The target was a DUF4258 domain-containing protein from Micrococcales, possibly one domain of a longer chain. Its binding site spanned a set of strands and the neighbouring helices and loops, mixing hydrophobic and charged side chains.

Target sequence: MPIEWTTSAGKHKVPREDVLYAIANATGSEELQGHPGETTTVYVGHPHGQTDRYIEVIVAVRPPATLTIFHAMPLTDLYRHLI

Starting nanobody (VHH) sequence: DVQLVESGGGLVQAGGSLRLSCAASGFTFEDNNMYWGRQAPGKGREWVSGIYDDRDTKAYASSVKGRFTISRDNAKNTLYLQMNNLKPEDTALYYCVKEDDDDGYTPSGGDPTYYWGQGTQVTVSS

Modelled complex:
């Protein structure tokens, strides 16, 4: 299944490998209000294994086969509870 | 120059409703994530809600989820916050917030910077 990356996903210049690491090793996640027909989830995690920093990443999944990453940036206070 | 001008605050009884507006200028509004923040008396600033430039995805602090609704009208460069079932603990100065487009992630550090408007006062009486 291919991962789609929007222009917005690169806006804050988080490398794609760091985005994927944070999703795979997330400390927390929660569902957000997004488009009907998609499940939209924010993930909070470290961008790699050698830091105490956190990033937030937002992913939309549209069944059966579309996964889109559209937001990634340093952690905001909105999701600090997901550390 | 980025300008964020909030309006719509006021005095309301607990259980009441208010709708805040933020008139934005000096940047491409629809390309930016926008947020509402607030600062209660004697407390630090806190984030209330966000709306993202993609899919109009919306996020809420747990204390306001189900009661507040963020929205925007890109044609009017205006951000909104509909606040329902207001409680005395919602009393605060409410700010429209934009992130600075020039800040970026670096592996070694760096937090984004933010533009905050002047704020609009919301006071909820019991």
């Amino acid at each position: 299944m291919p991962i789609e990356w929007t222009t917005s996903a690169g806006k804050h210049k988080v490398p794609r490998e760091d985005v994927l690491y944070a999703i795979a090793n997330a400390t927390g996640s929660e569902e957000l209000q997004g488009h009907p027909g998609e499940t939209t989830t924010v993930y909070v995690g470290h961008p790699h294994g050698q830091t105490d920093r956190y990033i937030e990443v937002i992913v939309a999944v549209r069944p059966p086969a579309t996964l889109t990453i559209f937001h990634a940036m340093p952690l905001t206070d909105l999701y600090r509870h997901l550390i | 120059d980025v300008q964020l001008v909030e309006s719509g605050g006021g005095l309301v009884q607990a259980g009441g409703s208010l709708r805040l507006s933020c008139a934005a200028s000096g940047f491409t509004f629809e390309d930016n994530n926008m947020y509402w923040g607030r600062q209660a008396p004697g407390k630090g600033r806190e984030w209330v809600s966000g709306i993202y430039d993609d899919r109009d995805t919306k996020a809420y602090a747990s204390s306001v989820k189900g009661r507040f609704t963020i929205s925007r009208d890109n044609a009017k460069n205006t951000l909104y916050l509909q606040m329902n079932n207001l409680k005395p603990e919602d009393t605060a100065l409410y700010y429209c917030v934009k992130e600075d487009d020039d800040d970026g992630y670096t592996p070694s550090g760096g937090d984004p910077t933010y533009y905050w408007g002047q704020g609009t006062q919301v006071t909820v009486s019991s």

Residues were numbered sequentially along each chain, not by an antibody scheme. All structures and binding changes came from a computational model of the interface, not from measurement. Each variant was made from, and compared with, the best design so far, called the template.

Mutating the binder's tyrosine 52 to serine and arginine 55 to glycine, both in CDR2, was expected to lower affinity sharply. Tyr52 had rested against the target's Ile58, His71 and Tyr79, while Arg55 had formed a salt bridge with Glu38 and lain along His35 and Phe70. Without these two large side chains the model could not place the binder reliably, and their separate effects were unresolved.

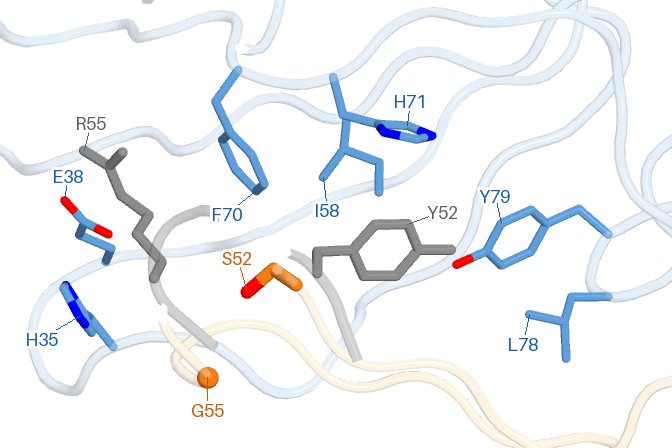
Tyrosine 52 to serine and arginine 55 to glycine, overlaid on the earlier pose near the target's Glu38, Phe70 and Tyr79, with old side chains gray, new ones orange and target residues blue. Only one of the repeated predictions is pictured each time, with dashes for its possible hydrogen bonds; a bond that most other predictions lack is treated as absent in the text.

For the variant combining aspartate 101 to proline and proline 107 to threonine in CDR3, predicted affinity improved. Asp101 had only grazed the target's Lys11, whereas Pro101 settled against Lys11 and His12. Position 107 lost its faint contacts, and the binder's Tyr105 moved its backbone hydrogen bond from the target's His12 to Arg53. Relocating a rigid proline may have reshaped the loop favourably, though neither mutation was tested alone. Both entered the template.

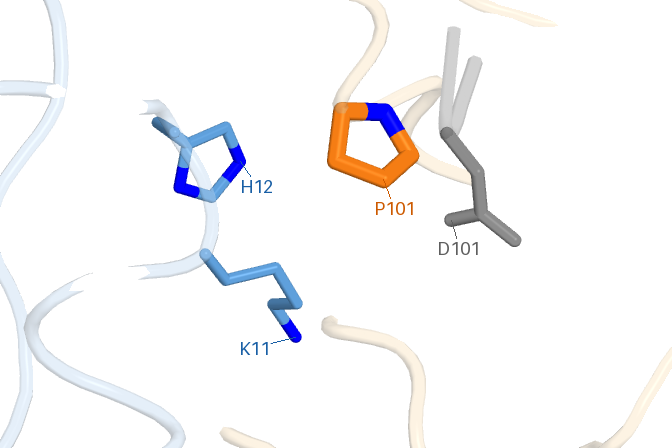
Aspartate 101 to proline, beside the target's Lys11 and His12.

Tyrosine 35 to glycine, at the end of CDR1, came out behind the template in predicted affinity. The ring had leaned on the target's Leu78, and glycine offered nothing in its place. The loss of hydrophobic contact, or of support for neighbouring binder loops, could explain the decline.

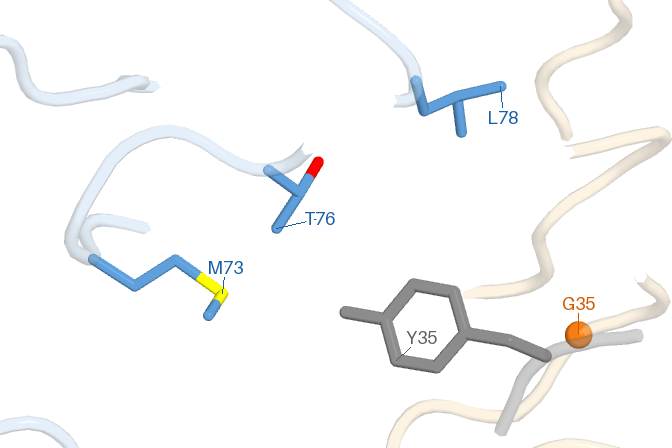
Tyrosine 35 to glycine, near the target's Met73, Thr76 and Leu78.

Computed affinity following glycine 50 to lysine in CDR2 turned out lower. Lysine reached the target's Leu78, which glycine had hardly met, but the binder lost three contacts: Tyr35 with Leu78, Tyr52 with Tyr79, and the Asn33 hydrogen bond to His71. A long, charged side chain probably crowded this largely hydrophobic spot.

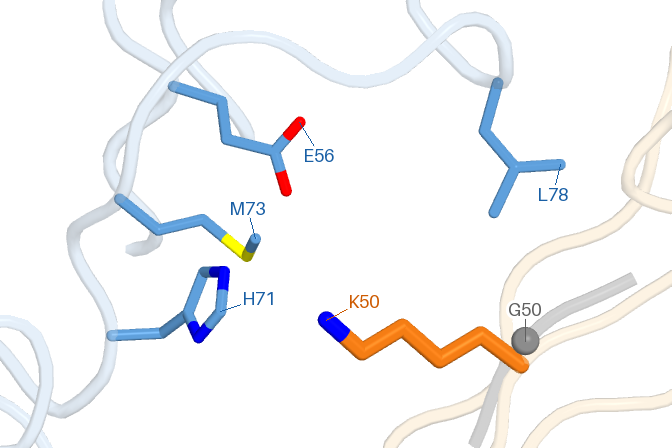
Glycine 50 to lysine, near the target's Glu56, His71, Met73 and Leu78.

The aspartate 54 to tyrosine variant, also in CDR2, was predicted to bind more tightly than the template. Aspartate had touched only the target's Phe70. Tyrosine extended across Thr6, Ala60, Thr68 and Phe70 and hydrogen-bonded to Glu38, taking over the Ala60 and Thr68 contacts from the binder's Arg55. A broad ring with a polar tip appeared to suit this strand surface and its acidic edge. The mutation was carried forward.

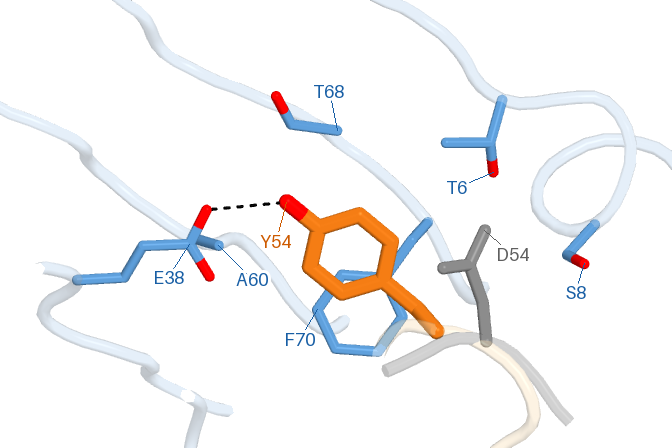
Aspartate 54 to tyrosine, among the target's Thr6, Glu38, Ala60, Thr68 and Phe70.

Glutamate 30 to lysine in CDR1 was expected to leave affinity intact. Neither side chain made a lasting contact with the target, which probably explained why reversing the charge mattered so little. The template retained glutamate.

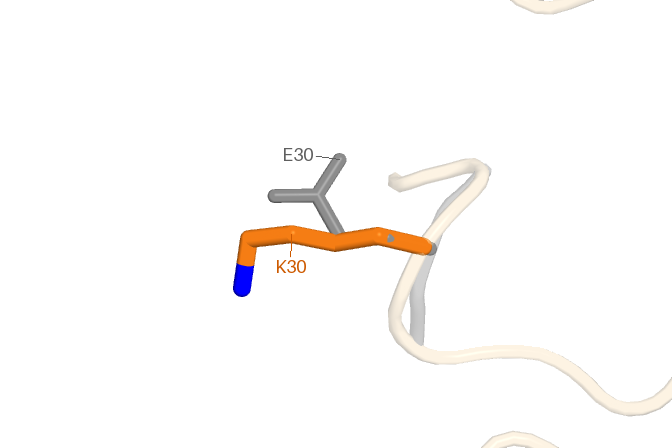
Glutamate 30 to lysine, with no target residue close enough to show.

For the asparagine 32 to tyrosine variant in CDR1, modelled affinity held steady. Both residues merely brushed the target's Lys11, so the larger ring found little to cover. A new contact between the binder's Tyr105 and the target's Lys13 brought no clear benefit, and the mutation was not kept.

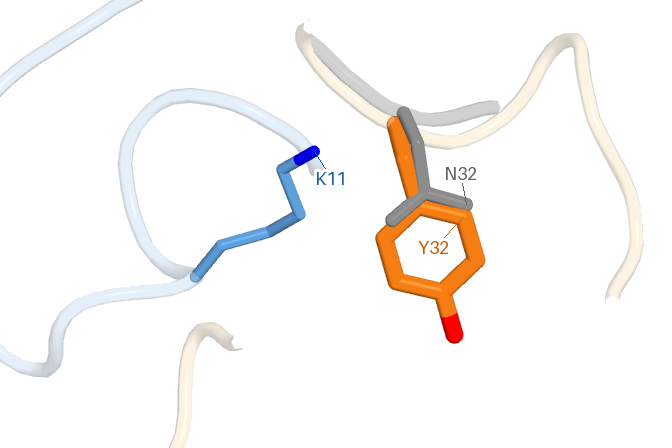
Asparagine 32 to tyrosine, near the target's Lys11.

Threonine 106 to tyrosine in CDR3 came out level with the template in the prediction. Threonine had been at the fringe of the target's Lys13, whereas tyrosine lay against Val14, Pro15 and Pro74 and hydrogen-bonded to Asp18. However, the binder's Tyr105 lost Val14, and Asp103 lost its hydrogen bond to His12. The new ring seemed to trade contacts with its neighbours, and it was not adopted.

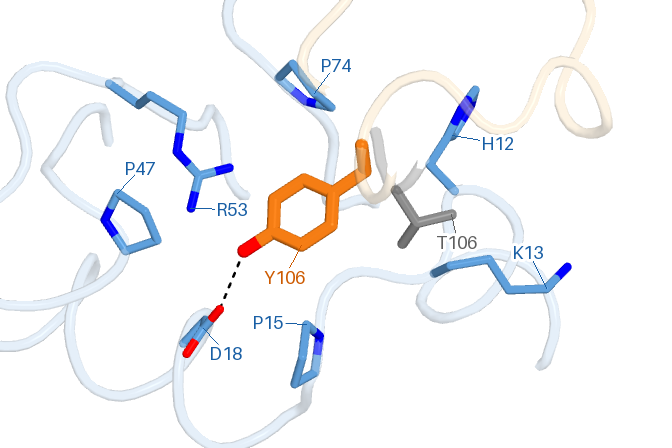
Threonine 106 to tyrosine, with the old binder overlaid on the new pose near the target's Lys13, Pro15, Asp18 and Pro74.

Predicted affinity following tyrosine 54 to leucine turned out far lower. Leucine held none of the ring's contacts on the target's strands and could not hydrogen-bond to Glu38. Nearby, the binder's Asp53 and Arg55 lost hydrogen bonds to Ser8 and His35, respectively. Hydrophobicity alone was apparently insufficient here, and shape and a polar tip probably mattered.

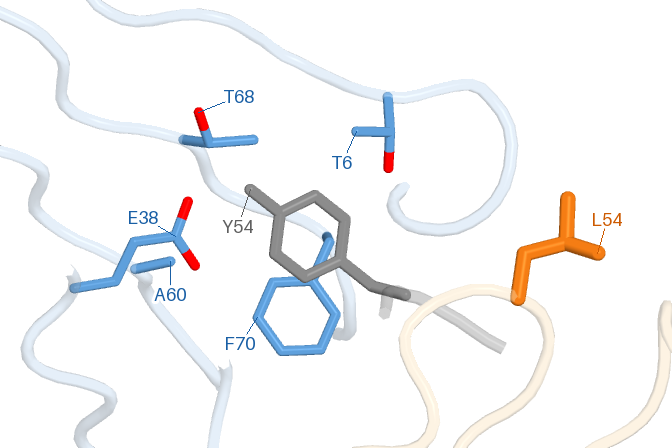
Tyrosine 54 to leucine, near the target's Thr6, Glu38, Ala60, Thr68 and Phe70.

The variant pairing threonine 113 to alanine with tyrosine 114 to phenylalanine in CDR3 was modelled as binding more tightly than the template. Position 113 stayed clear of the target throughout. Tyr114 had only skimmed the target's Met73 and Thr76, whereas Phe114 rested on Thr76, as the binder's Pro112 now did too. Removing the hydroxyl may have allowed a closer fit, although a contribution from Ala113 could not be excluded. Both mutations joined the template.

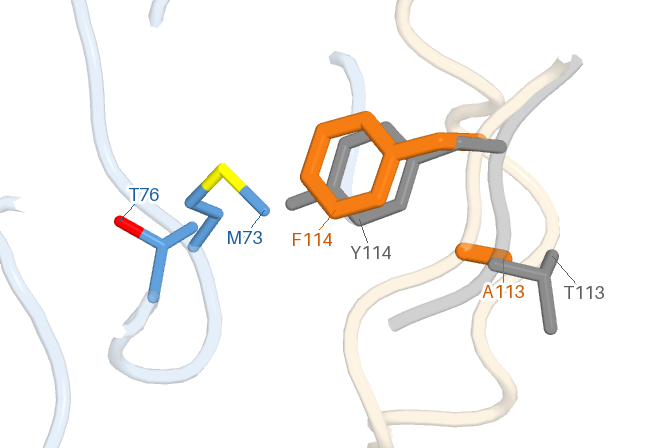
Threonine 113 to alanine and tyrosine 114 to phenylalanine, near the target's Met73 and Thr76.

Lysine 58 to glutamine in CDR2 was expected to leave affinity about the same. Both residues lay against the target's Gln33 and bonded to it backbone to backbone, an interaction that needs no particular side chain. Glutamine added a hydrogen bond without evident gain, so lysine stayed.

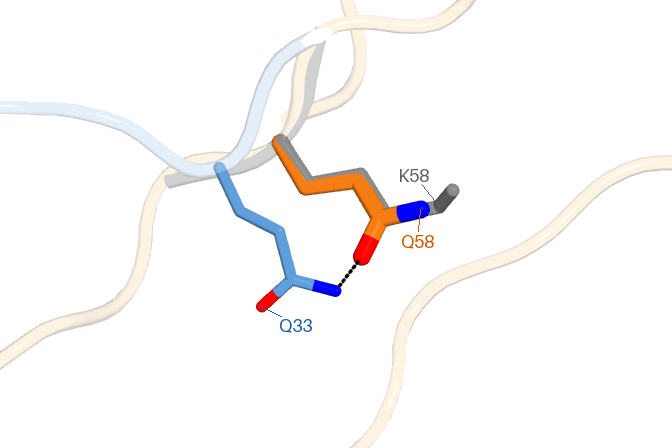
Lysine 58 to glutamine, beside the target's Gln33.

For tyrosine 52 to serine on its own, computed affinity declined. Tyrosine had covered the target's Ile58, Phe70 and His71 and hydrogen-bonded to Tyr79, while serine scarcely reached Phe70. The binder's Tyr54 also lost Glu38 and Ala60, suggesting that one ring helped position the other. The milder decline than in the earlier double variant hinted that Arg55 mattered too, although the templates differed.

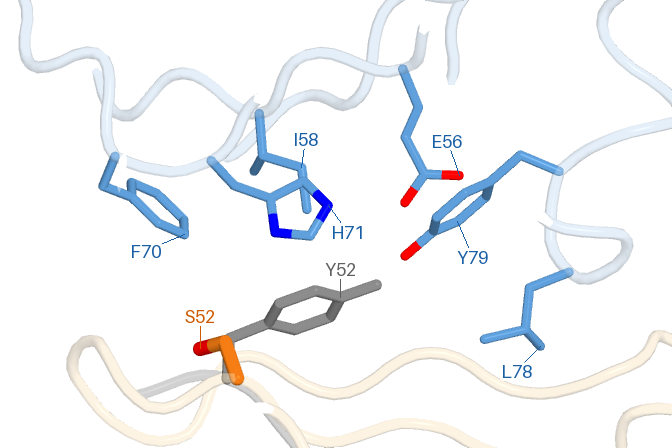
Tyrosine 52 to serine, near the target's Ile58, Phe70, His71 and Tyr79.

Combining aspartate 53 to arginine in CDR2 with tyrosine 105 to isoleucine in CDR3 put predicted affinity behind the template's. Asp53 had hydrogen-bonded to the target's Ser8 and formed a salt bridge with Lys11, whose charge would tend to repel arginine. Tyr105 had covered the target's Val14, Pro15 and Pro74 and hydrogen-bonded to Asp18. Neither replacement kept a stable contact, so either could have caused the decline.

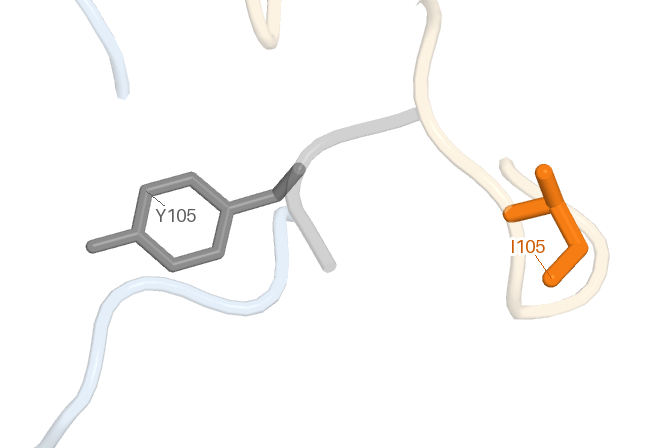
Tyrosine 105 to isoleucine, with the old binder overlaid on the new pose and no target residue close enough to show.

Modelled affinity following tyrosine 54 to serine and tyrosine 105 to leucine turned out lower. Ser54 kept the target's Phe70 and hydrogen-bonded to Ser8, but gave up the rest of the strand surface, including Glu38. Leu105, like isoleucine before it, failed to engage the target. Both rings probably contributed, though this pairing could not separate them.

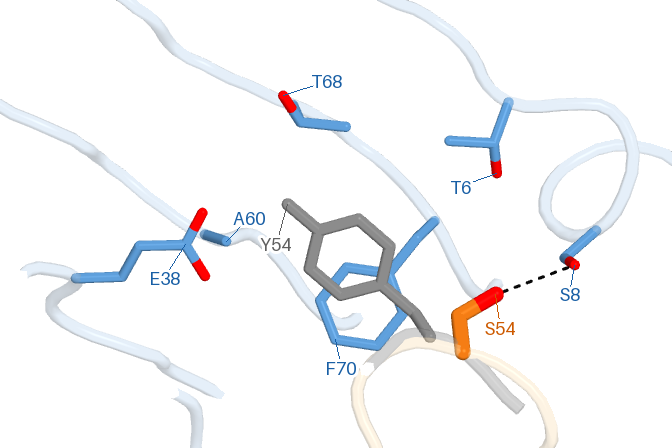
Tyrosine 54 to serine, near the target's Ser8, Glu38, Ala60 and Phe70.

The variant with aspartate 53 to glutamate and, in CDR3, glycine 109 to threonine was predicted to bind about as tightly as the template. Glu53 preserved the salt bridge with the target's Lys11 and still touched Ser8, though without the hydrogen bond. Thr109 lost glycine's backbone hydrogen bond to the target's Arg53, while other contacts shifted in both directions. Keeping the negative charge may have sufficed at position 53. Neither mutation was retained.

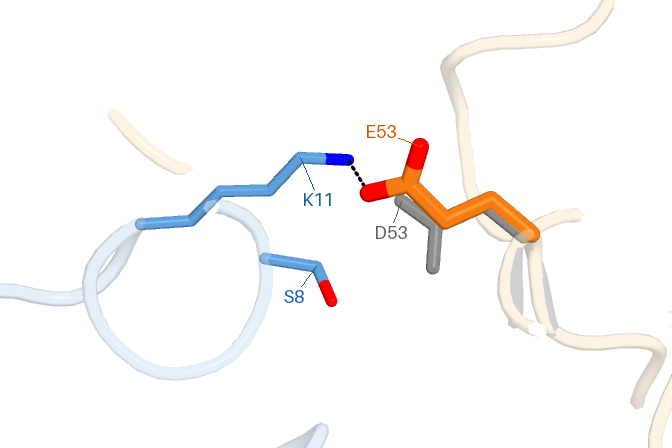
Aspartate 53 to glutamate, beside the target's Ser8 and Lys11.

Glutamate 99 to leucine in CDR3 was expected to lower affinity. Leucine touched the target's His12 and Met73 but forfeited glutamate's salt bridge with Lys11, and the binder's Pro101 also lost Lys11. The new packing apparently did not compensate for the missing charge pair.

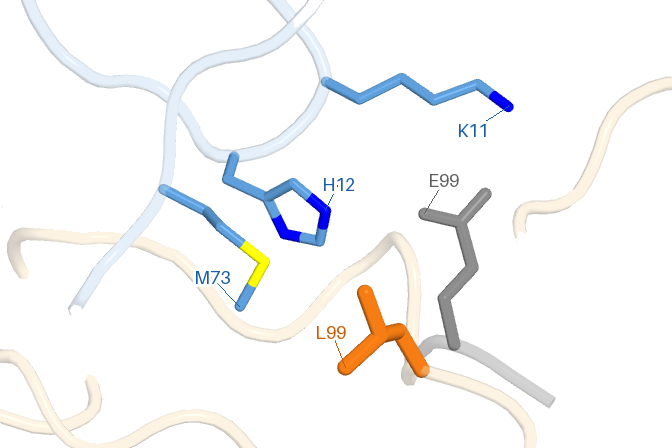
Glutamate 99 to leucine, near the target's Lys11, His12 and Met73.

The best design overall carried aspartate 54 to tyrosine, aspartate 101 to proline, proline 107 to threonine, threonine 113 to alanine and tyrosine 114 to phenylalanine. Its interface was modelled with confidence, and its predicted binding far exceeded that of the starting nanobody.

Final sequence: DVQLVESGGGLVQAGGSLRLSCAASGFTFEDNNMYWGRQAPGKGREWVSGIYDYRDTKAYASSVKGRFTISRDNAKNTLYLQMNNLKPEDTALYYCVKEDPDDGYTTSGGDPAFYWGQGTQVTVSS

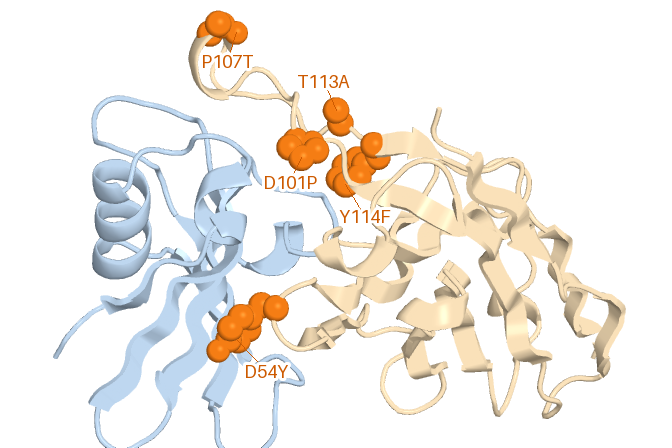
The final complex, with the target pale blue, the binder pale orange and the side chains that differ from the start as orange spheres.

Overall, the predictions favoured tyrosines at binder positions 52 and 54, covering the target's strands around Phe70 and hydrogen-bonding to Tyr79 and Glu38. They favoured acidic residues facing the target's Lys11, most clearly at binder position 99 and probably at 53. Support for Arg55 beside the target's Glu38, Tyr105 over its Pro15 and Pro74, Pro101 against its Lys11 and Phe114 on its Thr76 came only from paired mutations. Binder positions 30, 32, 58 and 106 tolerated the substitutions tried without predicted gain. The changes to avoid were removing the ring at binder position 35, crowding position 50 with lysine, replacing the interface tyrosines with small or aliphatic residues, and giving up negative charge beside the target's Lys11.